# Editing a minibinder against a WXG100 family protein

The starting design was a 76-residue minibinder that laid two helices against a largely helical face of its target, a WXG100 family type VII secretion target from Actinomycetes. All structures and binding outcomes here were computed, not measured.

Target sequence: MPTFENPAADADEVQAALRALAHATRSIDDPRQVYSVLGSLTSAIASLSQSLHQLAAFHDGEVKKGVWVAGDSRAGRVATYQVSWELHRAGEILRQVSESIASAHNAESRITYTHRDFPDLSEAPHRSAGQGLSL

Starting design: PPFASDEELDEMFEQAHRLLREYLRRRRARGPGGPDDPDEDAKTERIMEAFQRLLALYASGNLNEDDFDEFARLFQ

Structure prediction before any mutation:
């Protein structure tokens, strides 16, 4: 259960959910699942990017003045800048990843699948765009 | 020329970091549908790499005003 108040606990849940997703995506046989997963991952990666920038921001304030590495305050400030830089950089990379997934999500919405190739599909008209597959 | 004090060096580097943070904040504020031009991604990567080099100079005590001025010009 997400806590919205305990970031360490929520990060543990993210870890477990990503492992489950990696397993579940080994056997996709319904294109509607692809469209749904891509939409969810676009948002999830954008949220993760925001979280990384927020974790970086923790290091960007007054905390730098009160830290030490091996008894050296300049080394403490350097380490803080390094963590902030890595987290901001990772957040920027994730934004690009989210944009790439969003592009795939959009392209998936334009694909029409045939009922012959996917016999589990309903005979009702469907599109990949979150309402089913186009026929 | 070299800085007269560690405090002046620390403040100059903090200002460089503020330039970077504000640049990144402005990029994010454009929203999901903003221009994600490959040229803008390349500019961001150059700025991030330049900051890392500036951090190495700061860490070794070798940062000077010319290094800061060169970095600051990336934002013009």
């Amino acid at each position: 259960m997400p806590t919205f108040e305990n970031p360490a606990a929520d990060a543990d849940e993210v870890q477990a959910a990503l492992r489950a997703l990696a397993h579940a995506t080994r056997s996709i046989d319904d294109p509607r699942q692809v469209y749904s997963v891509l939409g969810s991952l676009t948002s999830a990666i954008a949220s993760l990017s925001q979280s990384l920038h927020q974790l970086a921001a923790f290091h960007d304030g007054e905390v730098k003045k009160g830290v030490w590495v091996a008894g050296d305050s300049r080394a403490g400030r350097v380490a803080t800048y390094q963590v902030s830089w890595e987290l901001h950089r990772a957040g920027e990379i994730l934004r690009q990843v989210s944009e790439s997934i969003a592009s795939a999500h959009n392209a998936e919405s334009r694909i029409t699948y045939t009922h012959r190739d996917f016999p589990d599909l309903s005979e009702a008209p469907h599109r990949s765009a979150g309402q089913g597959l186009s026929l | 020329p070299p800085f007269a004090s560690d405090e002046e060096l620390d403040e100059m580097f903090e200002q460089a970091h503020r330039l970077l943070r504000e640049y990144l904040r402005r990029r994010r504020a454009r929203g999901p549908g903003g221009p994600d031009d490959p040229d803008e991604d390349a500019k961001t990567e150059r700025i991030m790499e330049a900051f890392q080099r500036l951090l190495a100079l700061y860490a070794s005590g070798n940062l000077n005003e010319d290094d800061f001025d060169e970095f600051a010009r990336l934002f013009q």

Binder helix 1 ran from target R74 and R77 past Y81 toward H53. Helix 2 ran back from target Q96 over W85 to V78. Each design edited the running best, initially this starting design.

## 1. R27Q/R28N

Binder R27 sat near the like-charged target R95, and R28 hydrogen-bonded to target H53. With R27Q/R28N, predicted binding came out weaker than for the running best. Q27 made no lasting contact and N28 only grazed target H53 and E92, suggesting that the shorter side chains lacked reach.

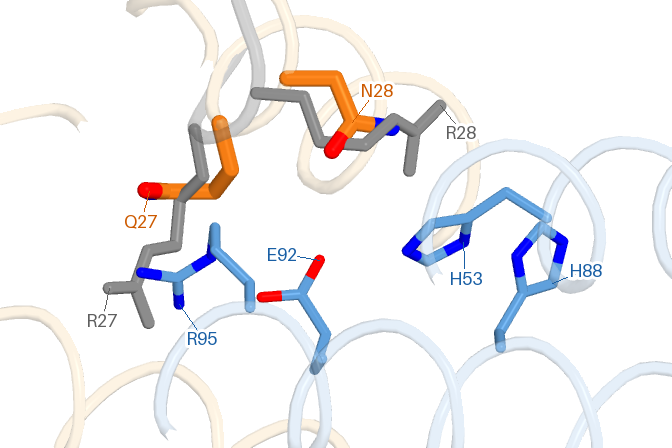
R27Q/R28N, with old side chains gray, new ones orange, and target H53, H88, E92 and R95 blue. Dashes in these pictures mark polar contacts in a single prediction; the description keeps to bonds found in a majority of the models.

## 2. L9I/L55V

Binder L9 brushed target R74, while L55 rested against target V78, Y81 and Q82. Predicted binding deteriorated sharply. I9 had no stable contact, V55 reached only Y81, and binder Y58 lost its hydrogen bond to target R77. Valine probably underfilled the site, although both β-branched replacements could also strain their helices.

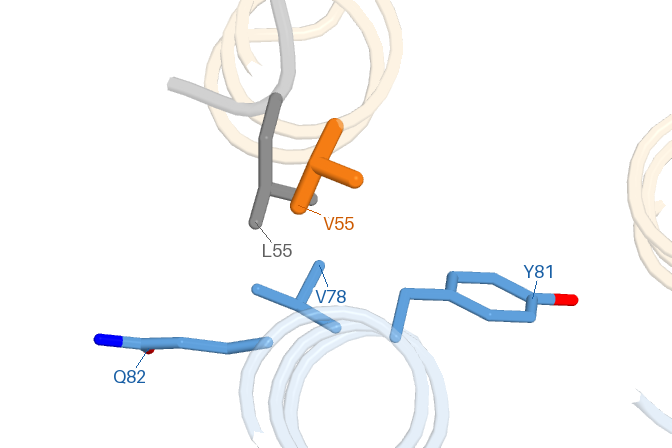
L55V beside target V78, Y81 and Q82.

## 3. R27K/F51W

Binder R27 neighboured target R95, and F51 lay against target W85. The pair was flagged for a predicted affinity loss. K27 added a salt bridge to target E92 and W51 additionally reached target Y81, so the contacts did not explain the loss.

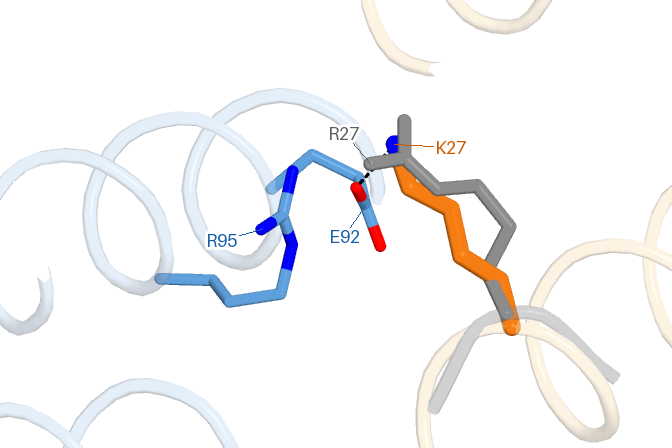
R27K beside target E92 and R95.

## 4. H17N/A59P

Binder H17 touched target D60 and Y81, and A59 touched target V78. All told, the variant was predicted to bind more weakly. N17 hydrogen-bonded to D60 and P59 still met V78, but binder E14 lost its salt bridge to target K64, and binder L55 left V78. Proline may have distorted helix 2, though its effect was not isolated.

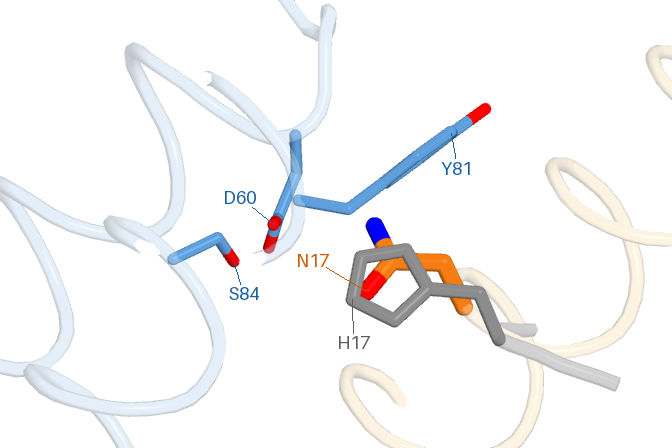
H17N beside target D60, Y81 and S84.

## 5. S5P/D41R

Binder S5, in a loop, had no lasting contact; D41 touched target Q96 near the like-charged E99. S5P/D41R left predicted binding essentially unchanged. P5 stayed off the target, and R41 kept the Q96 contact. Removing the charge repulsion apparently counted for little here.

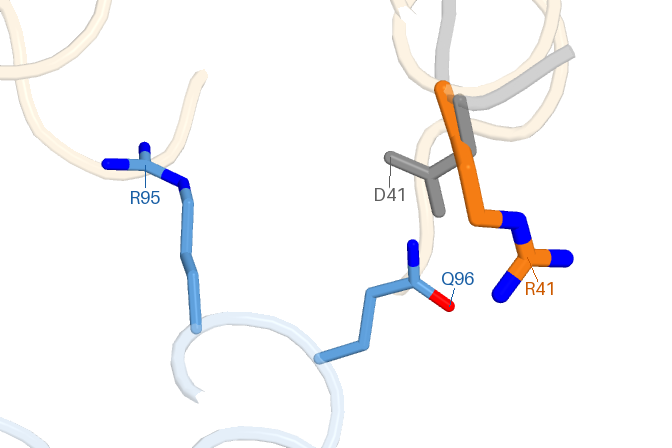
D41R beside target R95 and Q96.

## 6. R27I/R28Y

In helix 1, R27 lay near target R95 and R28 hydrogen-bonded to target H53. With R27I/R28Y, modelled binding came out far weaker. I27 made only glancing contacts, while Y28 still leaned on H53 but hydrogen-bonded to target Q50 instead. Binder L24 also lost target E92. This polar patch may suit flexible arginines better than bulky, less polar residues.

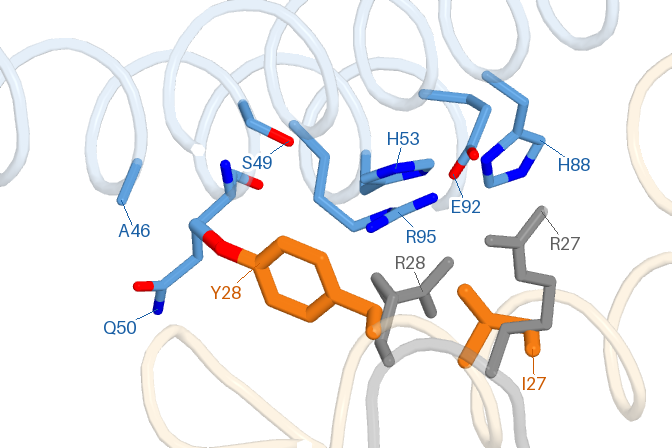
R27I/R28Y with nearby target residues including Q50, H53, E92 and R95.

## 7. F3L/F13M

Binder F3 had no regular partner, whereas F13 rested on target Y81. Computed binding held steady. L3 remained uninvolved and M13 kept the Y81 contact, suggesting that a flexible hydrophobic chain could stand in for the ring.

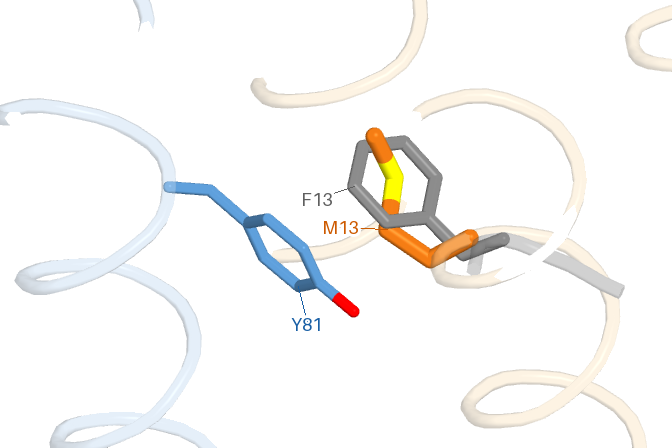
F13M beside target Y81.

## 8. D36G/D41R

Binder D36, in a loop, and D41 both placed negative charge near target E99. The prediction flagged no real change in affinity. The G36 backbone hydrogen-bonded to E99 and R41 formed a salt bridge with it. The cost of stripping water from these groups may have offset the better pairing.

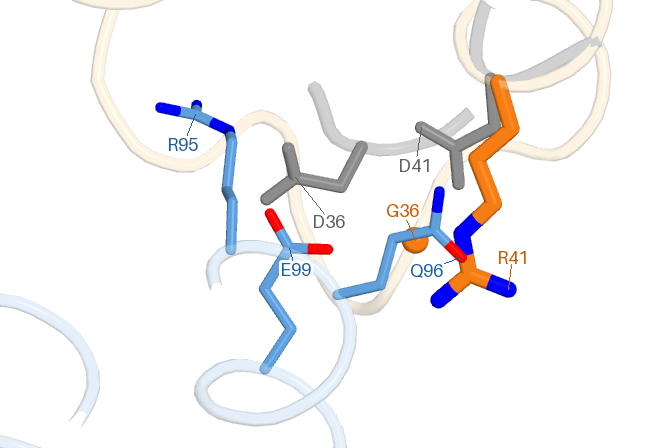
D36G/D41R beside target R95, Q96 and E99.

## 9. E14N/M48F

Binder E14 paired with target K64 and hydrogen-bonded to Y81; M48 sat among target W85, H88 and R89. Overall, the variant was expected to bind more weakly. F48 kept those contacts and added target E92, while N14 kept the hydrogen bond but lost the salt bridge. Removing the glutamate was a plausible but unproven cause.

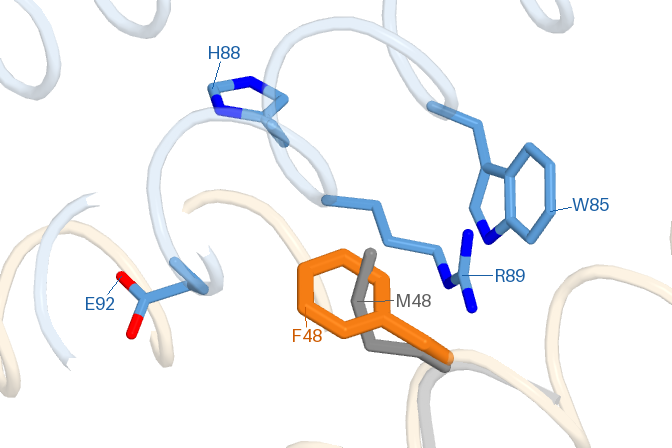
M48F among target W85, H88, R89 and E92.

## 10. E45Q/Q52L

In helix 2, E45 had no persistent contact and Q52 leaned on target W85. E45Q/Q52L left modelled binding about the same. Q45 remained free and L52 still met W85, so that contact seemed not to require a polar side chain.

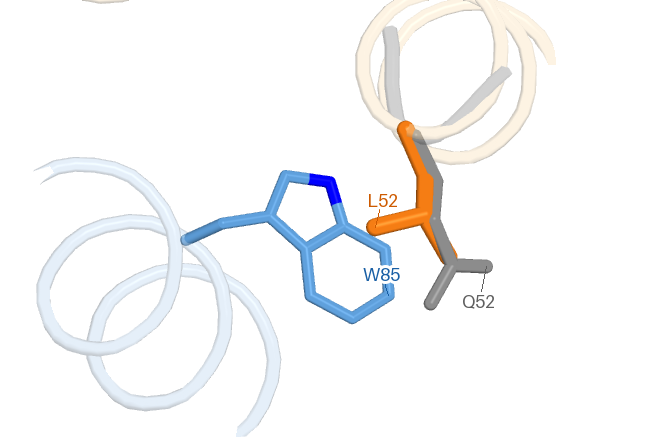
Q52L beside target W85.

## 11. L20F/F51Y

Binder L20 only skimmed target W85, while F51 lay against it. With L20F/F51Y, predicted binding came out stronger, and this design became the running best. F20 settled against target W85 and H88, and Y51 retained W85. Binder H17 and R21 gained hydrogen bonds to target D60, although binder D10 lost its salt bridge to target R74. The larger ring at position 20 plausibly filled a gap, but neither edit was tested alone.

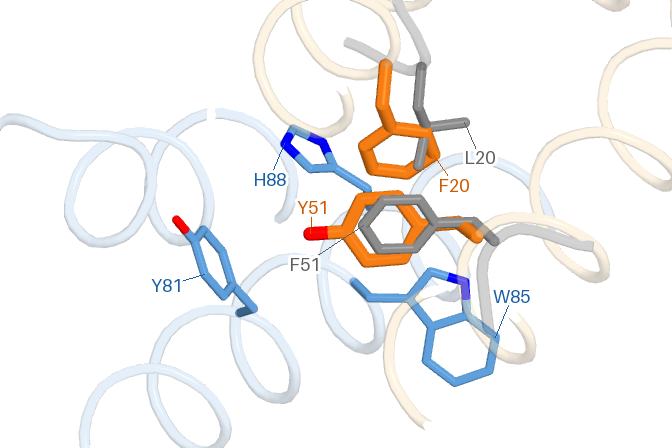
L20F/F51Y beside target Y81, W85 and H88.

## 12. P35E/L55F

Binder P35 grazed target E99 from a loop, and L55 nestled among target V78, Y81 and Q82. Predicted binding deteriorated greatly versus the new running best. E35 had no stable contact. F55 kept leucine's partners, but binder M48 lost target H88 and its backbone hydrogen bond with target W85. The ring may have been too bulky, shifting helix 2.

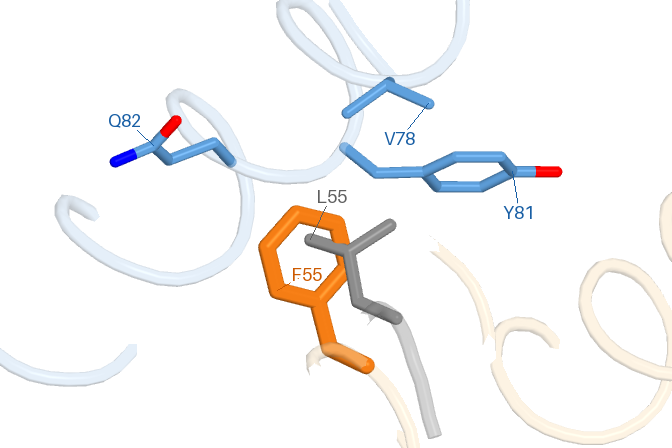
L55F beside target V78, Y81 and Q82.

## 13. E14Y/T44R

Binder E14 hydrogen-bonded to target Y81, and T44 touched target E92. This design was flagged for a computed drop in affinity. Y14 merely brushed Y81, R44 met E92 without forming a salt bridge, and binder D41 lost a salt bridge to target R95. As in design 9, losing E14 may have contributed.

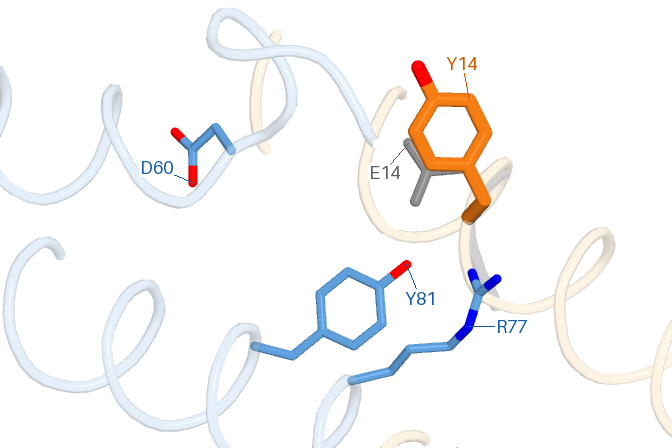
E14Y beside target D60, R77 and Y81.

## 14. M48F/Q52R

The side chain of binder M48 contacted target H88 and R89, and Q52 contacted target W85. All told, the variant was predicted to bind about as before. R52 stayed on W85. F48 spread onto target W85 and E92 while binder F20 lost W85, so one ring may simply have displaced another.

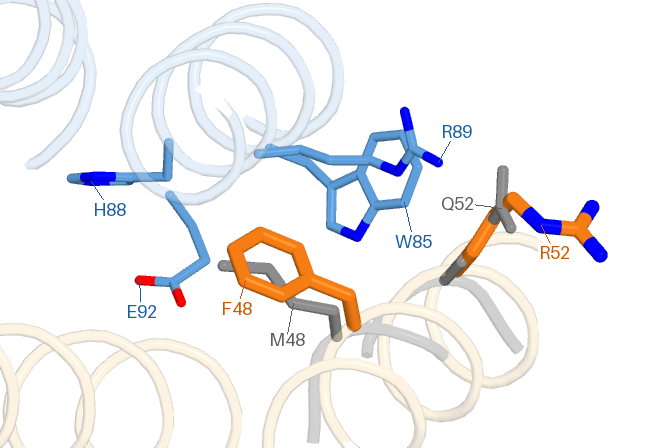
M48F/Q52R beside target W85, H88, R89 and E92.

## 15. R21V/D41R

Binder R21 hydrogen-bonded to the backbone of target D60; D41 paired with target R95 but sat near the acidic E92 and E99. R21V/D41R strengthened predicted binding and was carried forward. V21 rested against D60, R41 touched target Q96 and formed a salt bridge with E99, and binder D10 regained target R74. Better charge matching may have helped, but designs 5 and 8 gained nothing with D41R, pointing to V21 or the combination with earlier edits.

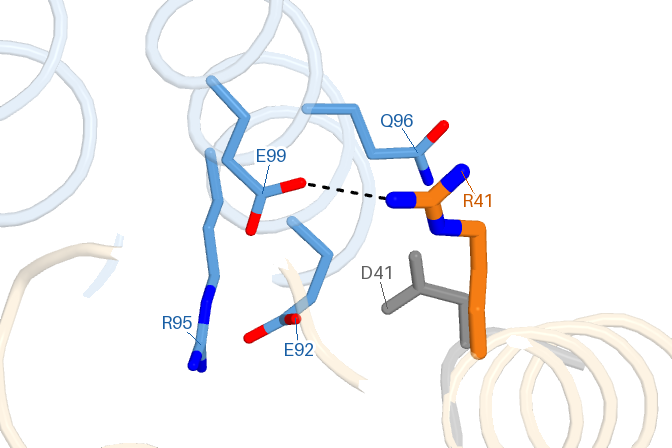
D41R beside target E92, R95, Q96 and E99.

## 16. P35R/A59Y

Binder P35 lightly touched target E99, and A59 sat against target V78. With P35R/A59Y, predicted binding came out about equal to the running best. R35 hydrogen-bonded to target S103 and Y59 added target A75. These peripheral gains were perhaps offset as binder Y58 lost a backbone hydrogen bond with target R74.

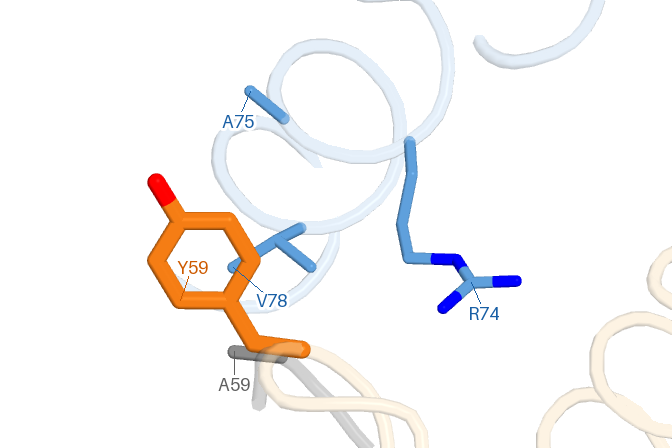
A59Y beside target R74, A75 and V78.

## 17. F13M/Q52R

Binder F13 lay on target Y81, and Q52 on target W85. Modelled binding held steady. M13 and R52 kept the same partners, again suggesting that both positions tolerated other long side chains.

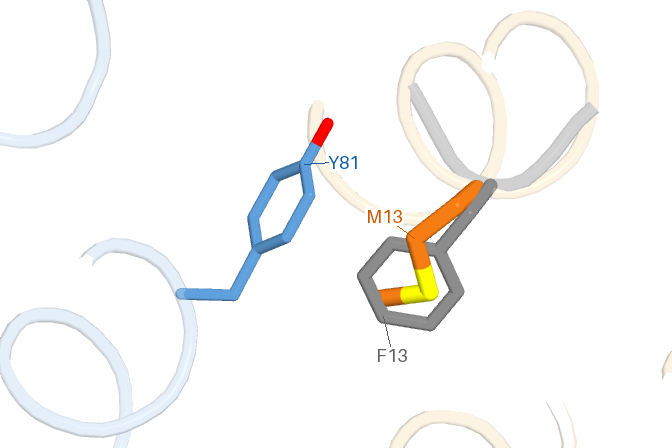
F13M next to target Y81.

## 18. D6P/Q52R

Binder D6 held target R74 through a salt bridge and a backbone hydrogen bond, while Q52 touched target W85. No appreciable affinity change was predicted. R52 kept W85, but P6 scarcely reached R74. That pairing seemed dispensable, perhaps because binder D10 also engaged R74.

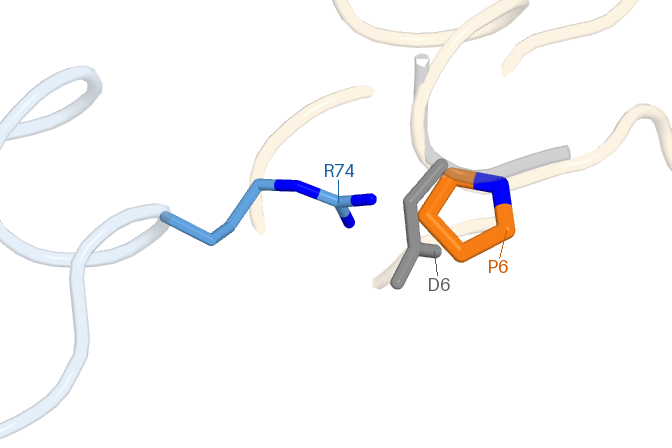
D6P beside target R74.

## The final design

Design 15 was the overall best. It carried L20F/R21V/D41R/F51Y and was predicted to bind far better than the start, with a confidently modelled interface.

Final sequence: PPFASDEELDEMFEQAHRLFVEYLRRRRARGPGGPDDPDERAKTERIMEAYQRLLALYASGNLNEDDFDEFARLFQ

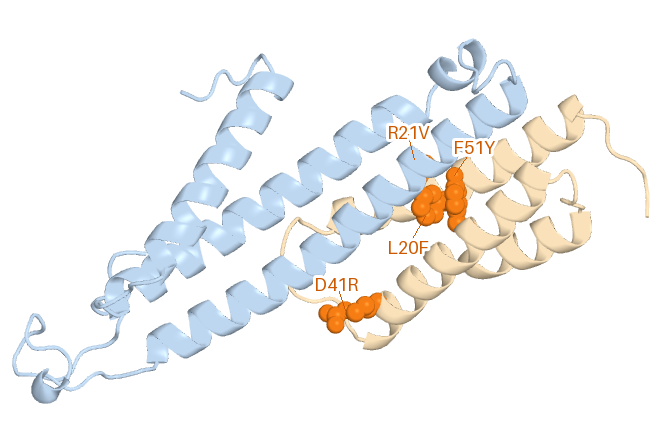
The final complex, with the target pale blue, the binder pale orange, and side chains that differ from the start as orange spheres.

## What this target wants from a binder

The predictions favored hydrophobic and aromatic cover over target V78, Y81, W85 and H88. Binder F20 and Y51 together served W85 and H88, while L55 and Y58 covered V78 and Y81. Leucine appeared to be the best fit tried at position 55, since designs carrying a smaller or larger residue there fared far worse.

Around that core, the favored design kept polar partners: binder D10 for target R74 and R77, E14 for target K64 and Y81, H17 for target D60, R27 for target E92, and R28 for target H53. A small hydrophobic residue at binder position 21 was favored together with arginine at 41, facing target E99. Binder positions 6, 13 and 52 tolerated the replacements tried.

The predictions argued against replacing binder E14, R27, R28 or L55, and possibly against proline in helix 2, though all these inferences rested on paired edits. Added contacts alone did not reliably improve predicted binding.